# Changing a minibinder against peptide deformylase

The target is peptide deformylase from Alphaproteobacteria.

Target sequence: MAILKIAKMGNEILKQVAEPVVDIAAENIAALAKDMKETLEDIGGNGLAAPQVHVSKRVVVYRITENQIPAGAQMRPLDWRVLVNPVVEPLTEEQNPIWERCLSVPGLHGEVPRFTKIQLRATELDGSEINITASGFHAMLLQHECDHLDGILYPMRMTDMSTLAFNSELGEKGFLIPRDSKEFSD

Starting binder sequence: MKYRLTLEYKGKTQVKEGTEDELAEFLAKIDPALSNQSSLFPLGEIYERKSKKDGEWYTIELERID

In silico complex, binder last:
Amino acid sequence: MAILKIAKMGNEILKQVAEPVVDIAAENIAALAKDMKETLEDIGGNGLAAPQVHVSKRVVVYRITENQIPAGAQMRPLDWRVLVNPVVEPLTEEQNPIWERCLSVPGLHGEVPRFTKIQLRATELDGSEINITASGFHAMLLQHECDHLDGILYPMRMTDMSTLAFNSELGEKGFLIPRDSKEFSD
Amino acid sequence: MKYRLTLEYKGKTQVKEGTEDELAEFLAKIDPALSNQSSLFPLGEIYERKSKKDGEWYTIELERID
Repeated sequence: MAILKIAKMGNEILKQVAEPVVDIAAENIAALAKDMKETLEDIGGNGLAAPQVHVSKRVVVYRITENQIPAGAQMRPLDWRVLVNPVVEPLTEEQNPIWERCLSVPGLHGEVPRFTKIQLRATELDGSEINITASGFHAMLLQHECDHLDGILYPMRMTDMSTLAFNSELGEKGFLIPRDSKEFSD
Repeated sequence: MKYRLTLEYKGKTQVKEGTEDELAEFLAKIDPALSNQSSLFPLGEIYERKSKKDGEWYTIELERID
């Protein structure tokens, strides 16, 4: 059981393309995922990619808790999911801006265009193959986390850099909160 | 809350309606690896998984009906 250190923007590990996992059991991926989940629970947030904890492997963990769902949204909480060797492909050309923040870019947020619908293929810890057709907030979260596996941080995806700001200046709360949070807070 | 689960498996479509817990029990019979998975499927999204029983893919979609 370990709380891992978070790599921050500028660290070389965040710029690398992460190594594929070849053998989930031999590489002890279950233990890594457990430590990543515990680390995310301690710090807060929706997702974490292994490079952010100084491990250059294609592993993502994420969840969405009840308090992270905008009010009135037709979305259920998502319990923990561990994705091994995930691949994301857009299913639409449509992109919507979303406010993002990242544990590796502390204290800041920015508006990022993300594809509104994607297909994600991955392997789970038990070796099962999965394919998810995801949309909305879930799709945007998956794109954010999987970018880390290719050495991409959200500022690199921004098209309007004037939206990059410190959280303290806008009263921003939560991860991936919409620009007008009042629409979802009540 | 009540949901409708649509399962496609080996060319057959099954539709099951019920509470989250009832649908979780149904899914666990299809694939034991899904024992808590009904709470993990976002509404209106398509989730596909390769069955551990026979190596065949199945498709799940969940929607709210109440």

All structures and effects here are computed, and none has been confirmed by experiment.

## Around the target's Arg76

Is Glu20Arg a gain-of-affinity change?

Prediction: No, modelled affinity falls sharply. Glu20, in the binder's first helix, forms a salt bridge with the target's loop residue Arg76. With arginine there, no reliable bound arrangement emerges, plausibly because two positive charges repel. The starting design remains the parent sequence, the best so far and the basis for the next mutant.

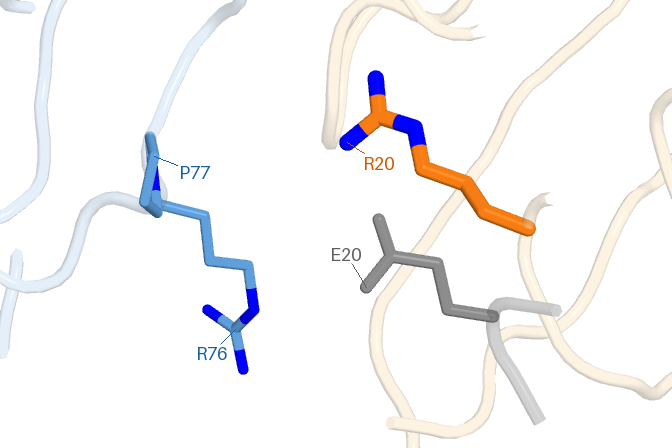
Glu20Arg near Arg76 and Pro77, with the old side chain gray, the new one orange and target residues blue. In every panel, a dashed line is a polar contact in that particular model; the text follows the consensus of the predictions, so the two can differ.

Would the Leu43Met mutant lose grip on the target?

Prediction: Yes, its modelled grip loosens. The binder's loop residue Leu43 rests against the target's Arg76, whereas methionine lies against Gln74. New contacts form nearby, but binder Tyr47 loses its packing on target Arg81. Branched leucine may seat this loop better than flexible methionine, and it stays.

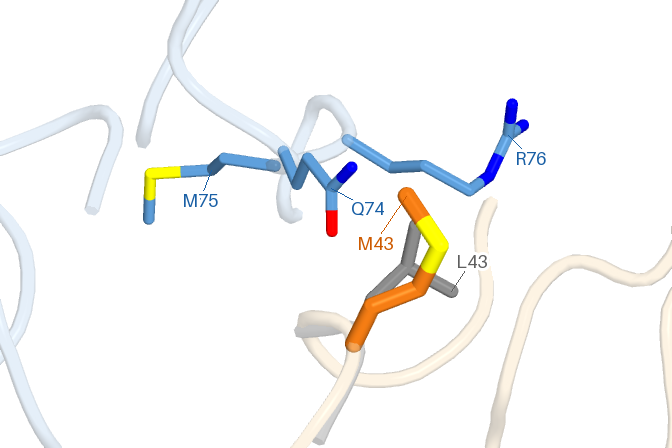
Leu43Met with the target's Gln74, Met75 and Arg76.

## The binder's third strand

Glu48Gln: keep or toss, binding-wise?

Prediction: Keep; computed binding improves. Both residues pair backbone to backbone with the target's strand at Asn131 and pack against it. Glutamine lacks an additional hydrogen bond here, so the contacts do not explain the gain. Shedding a negative charge near an acidic stretch of the target may help. Glu48Gln joins the parent sequence.

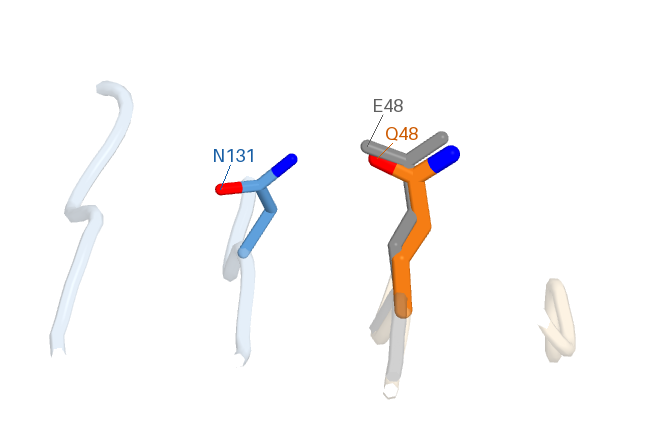
Glu48Gln beside the target's Asn131.

Does Tyr47Met leave binding increased, decreased or unchanged?

Prediction: Greatly decreased. The binder's Tyr47 lies against the target's Arg81, Ile130 and Ile132, while methionine only grazes this patch. Binder Lys50 also loses its salt bridge to target Glu129. A broad, flat ring probably covers this surface as a slim chain cannot, and Tyr47 is retained.

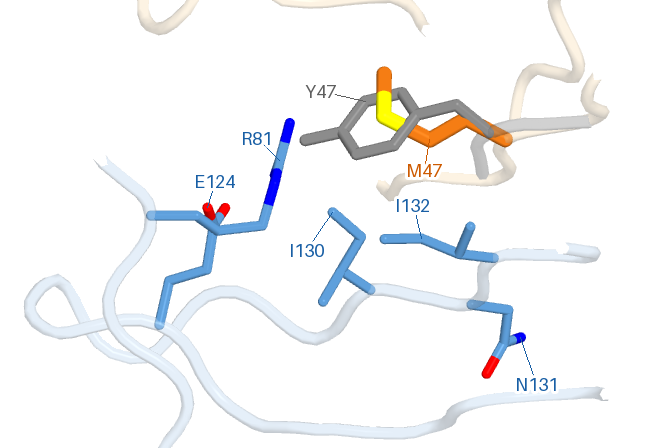
Tyr47Met among the target's Arg81, Ile130, Asn131 and Ile132.

## The binder's loops and first helix

In the model, does Phe41Lys tighten or loosen the complex?

Prediction: It loosens the complex. The binder's loop residue Phe41 brushes the target's Arg76, Leu78 and Arg81; lysine brushes only Arg76. Such light contacts explain little, though a positive charge may be unwelcome near these arginines. The change is dropped.

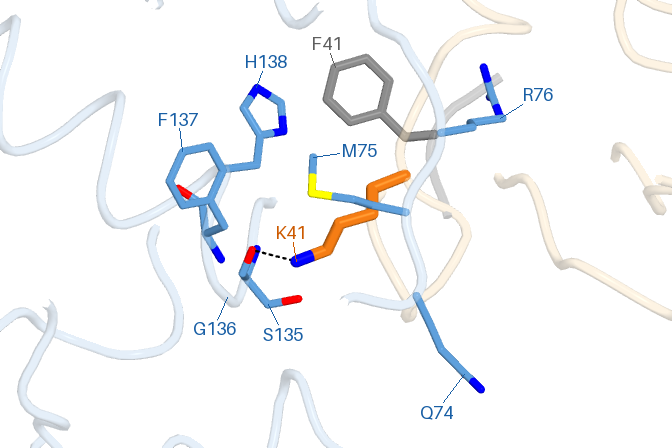
Phe41Lys with target residues including Met75, Arg76 and His138.

Could Glu20Trp give the binder a tighter hold?

Prediction: No, the modelled hold stays similar. In the parent sequence, Glu20 both packs against the target's Arg76 and forms a salt bridge with it. Tryptophan keeps only the packing. An aromatic ring against arginine may make up for the charge pair, which appears replaceable. Glu20 stays.

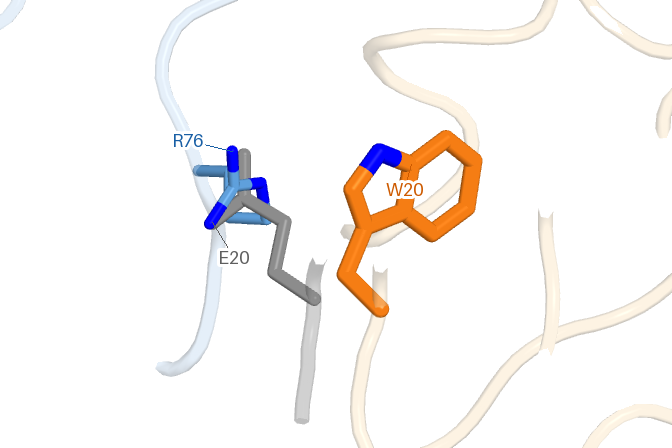
Glu20Trp next to the target's Arg76.

Is Lys52Tyr a gain-of-affinity change?

Prediction: No, expected affinity drops steeply. Lys52, in a binder loop after the third strand, hydrogen-bonds to the backbone of the target's Asp126. The mutant yields no trustworthy pose, so the cause is uncertain, but a flexible positive side chain may suit this acidic spot better than a rigid ring. Lysine is kept.

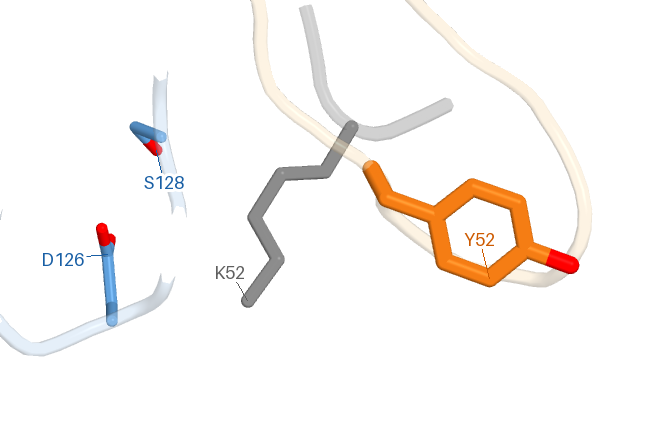
Lys52Tyr near the target's Asp126 and Ser128.

Would the Pro42Arg mutant lose grip on the target?

Prediction: Yes, its computed grip weakens. The binder's Pro42 has no consistent target contact in this parent sequence, while arginine reaches the target's Met75. The added contact does not pay off, perhaps because proline's rigidity helps shape the loop. Proline remains.

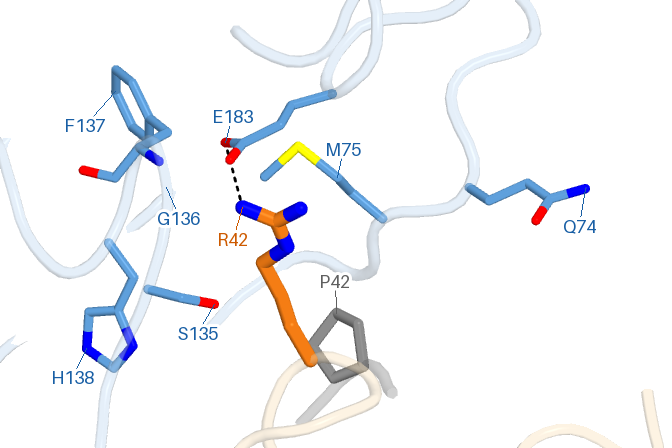
Pro42Arg with target residues including Gln74, Met75 and His138.

Gly44Thr: keep or toss, binding-wise?

Prediction: Toss; modelled binding worsens. Gly44, in the same binder loop, makes no lasting contact, and threonine merely skims the target's Ser135. Glycine may allow a backbone bend that a branched residue resists, though the contacts cannot establish this.

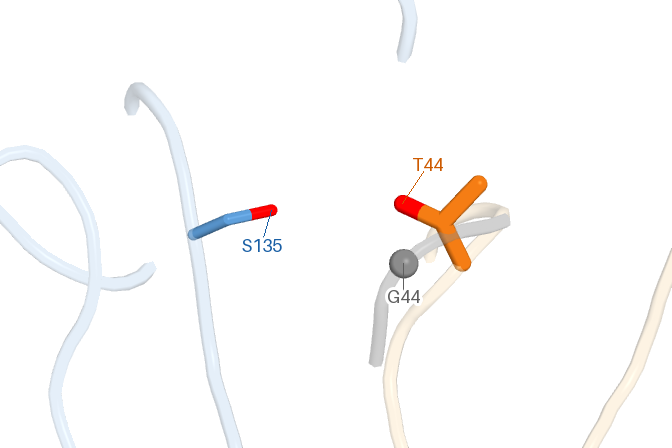
Gly44Thr beside the target's Ser135.

## The third strand and the helices

Does Tyr47Phe leave binding increased, decreased or unchanged?

Prediction: Essentially unchanged. Phenylalanine covers the same target residues as tyrosine, Arg81, Ile130 and Ile132, although binder Lys50 loses its salt bridge to target Glu129. Taken with the methionine mutant, this suggests that the ring matters much more than the hydroxyl. The parent sequence keeps tyrosine.

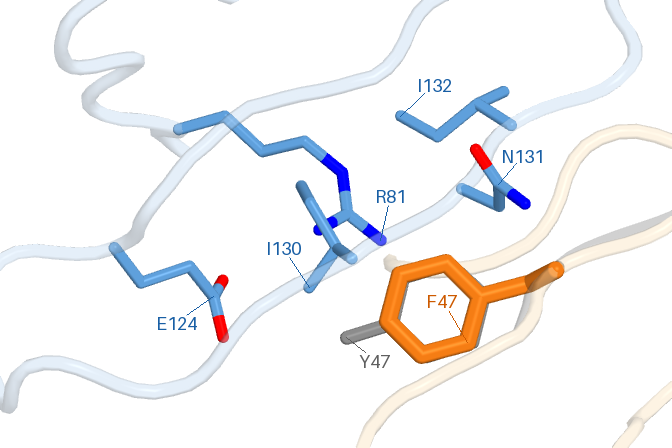
Tyr47Phe among the target's Arg81, Ile130 and Ile132.

In the model, does Glu20Asp+Ser38Val tighten or loosen the complex?

Prediction: It tightens the complex. The shorter Asp20 preserves the salt bridge with the target's Arg76 but gives up the packing. In the binder's second helix, Ser38 has no regular contact, whereas Val38 hydrogen-bonds to Arg76 through its backbone. Binder Ser39 gains backbone pairing with target Asp79, and binder Leu40 packs on target Arg81. The helix may be better seated, but neither change can be credited alone. Both enter the parent sequence.

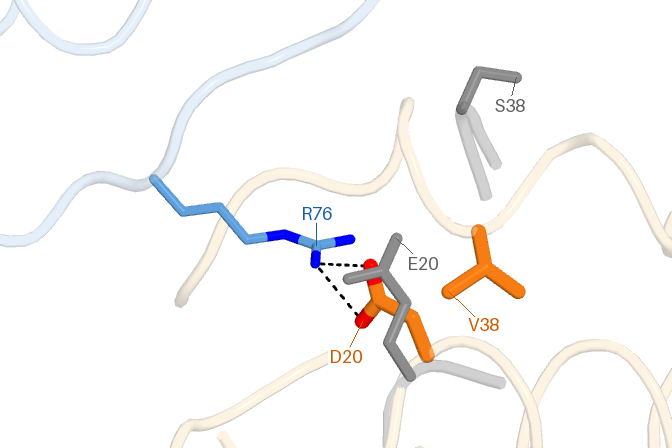
Glu20Asp+Ser38Val around the target's Arg76, with the old binder laid onto the new pose.

Could Leu40Pro+Leu43Asp give the binder a tighter hold?

Prediction: No, the expected hold is looser. Leu40, in the second helix, packs on the target's Asp79 and Arg81 and bonds to Arg81 through its backbone; proline instead rests on Arg76. Aspartate at loop position 43 forfeits leucine's packing on the target's Met75 and Arg76. Backbone bonds from binder Ser39 and Phe41 disappear too. Proline's missing amide hydrogen or the lost hydrophobic contact could be responsible. Neither change is carried forward.

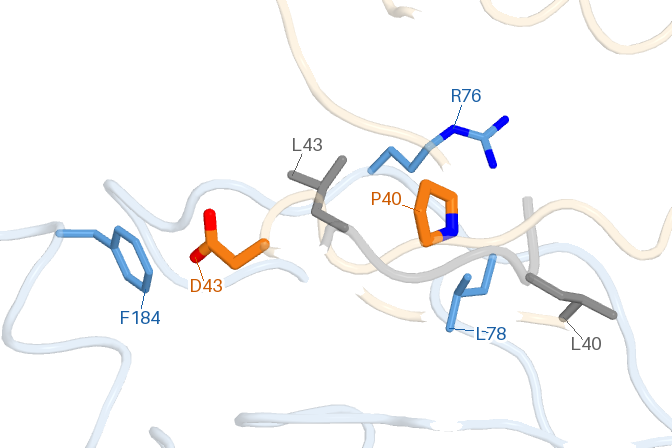
Leu40Pro+Leu43Asp near the target's Arg76, Leu78 and Phe184, with the old binder laid onto the new pose.

Is Arg49Pro a gain-of-affinity change?

Prediction: No, modelled affinity is about the same. Arg49, on the third strand, forms salt bridges with the target's Glu124 and Asp126, hydrogen-bonds to Ser128 and packs on Ile130. Proline hardly reaches Glu129 and Ile130, while binder Ile46 gains packing on target Thr133. The contacts do not explain this tolerance, though exposed salt bridges often contribute little because water competes for the charges. Arg49 stays.

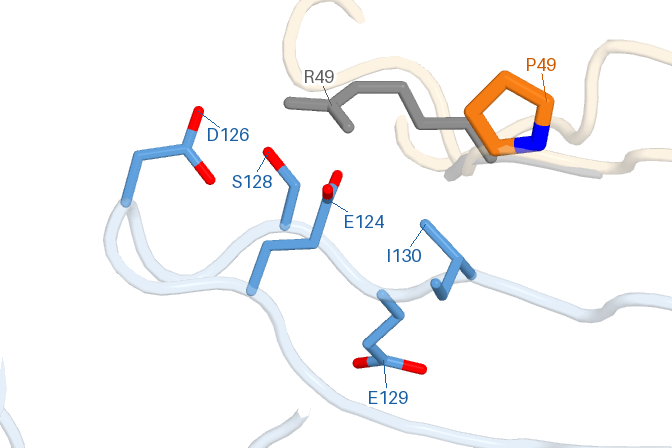
Arg49Pro with the target's Glu124, Asp126, Ser128, Glu129 and Ile130.

Would the Leu40Ser mutant lose grip on the target?

Prediction: No, its computed grip tightens. Serine trades leucine's packing for hydrogen bonds to the backbone of the target's Asp79 and Trp80, while keeping its own backbone bond to Arg81. Binder Gln37 also gains a hydrogen bond to Arg81. A small hydroxyl side chain seems to suit these polar backbone groups better than a greasy one. Leu40Ser joins the parent sequence.

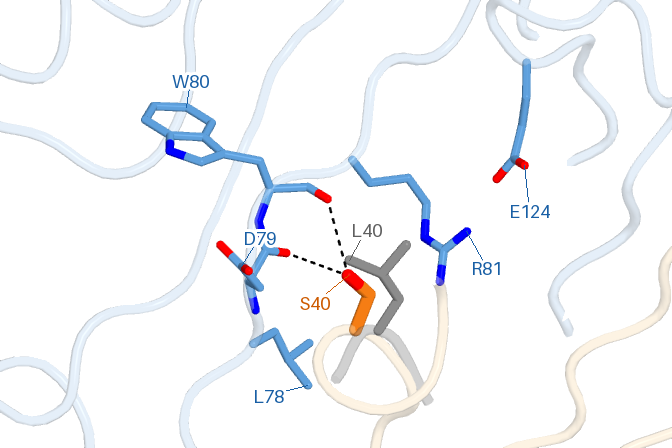
Leu40Ser against the target's Asp79, Trp80 and Arg81.

Gln48Phe: keep or toss, binding-wise?

Prediction: Toss; expected binding worsens. Phenylalanine retains the strand pairing and packing with the target's Asn131, but its ring cannot replace the side-chain hydrogen bond that glutamine can offer. Elsewhere, binder Tyr3 and Tyr47 gain hydrogen bonds while Leu43 and Arg49 lose some packing. A neutral polar residue probably fits here better.

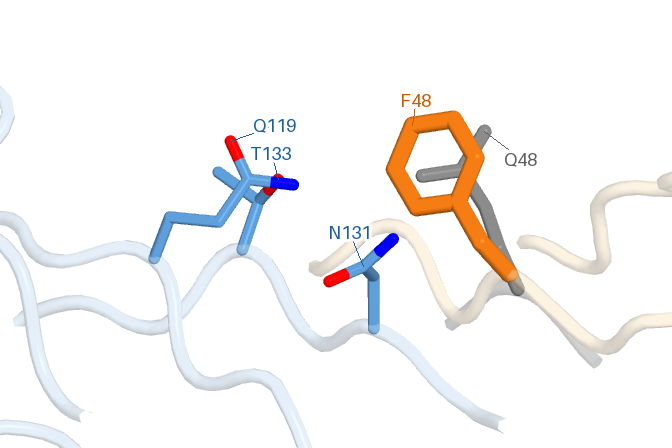
Gln48Phe beside the target's Gln119, Asn131 and Thr133.

## What this target wants from a binder

The best design carries Glu20Asp+Ser38Val+Leu40Ser+Glu48Gln. It is predicted to bind far better than the starting design, with a confidently modelled interface.

Final binder sequence: MKYRLTLEYKGKTQVKEGTDDELAEFLAKIDPALSNQVSSFPLGEIYQRKSKKDGEWYTIELERID

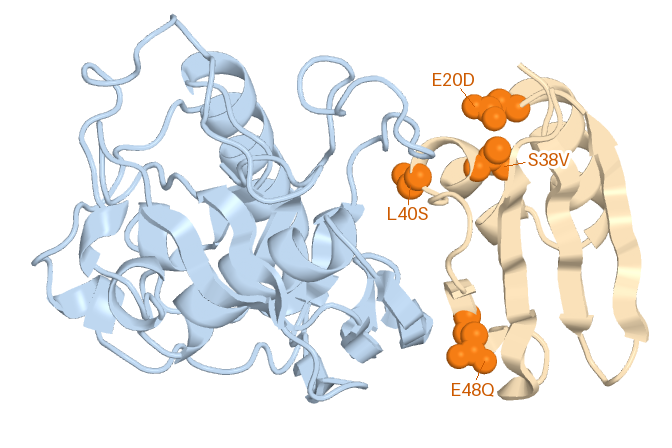
The final complex, with the target pale blue, the binder pale orange and the side chains that differ from the start as orange spheres.

The predictions favor a binder that holds two regions. Along the target's strand from Glu129 to Thr133, binder positions 46, 48 and 50 pair through the backbone. Here they favor an aromatic ring at 47, neutral polar glutamine at 48 and lysine at 52 near the target's Asp126. Arg49 appears replaceable despite its many contacts.

Along the target's stretch from Met75 to Arg81, they favor hydrogen bonds from binder residues 37 to 41, with small, polar serine at 40 and Val38 together with Asp20. The adjoining binder loop fares best with Phe41, Pro42, Leu43 and Gly44 intact.

The predictions argue against positive side chains at binder positions 20, 41 and 42, methionine at 43 or 47, threonine at 44, bulky rings at 48 or 52, and Pro40 combined with Asp43.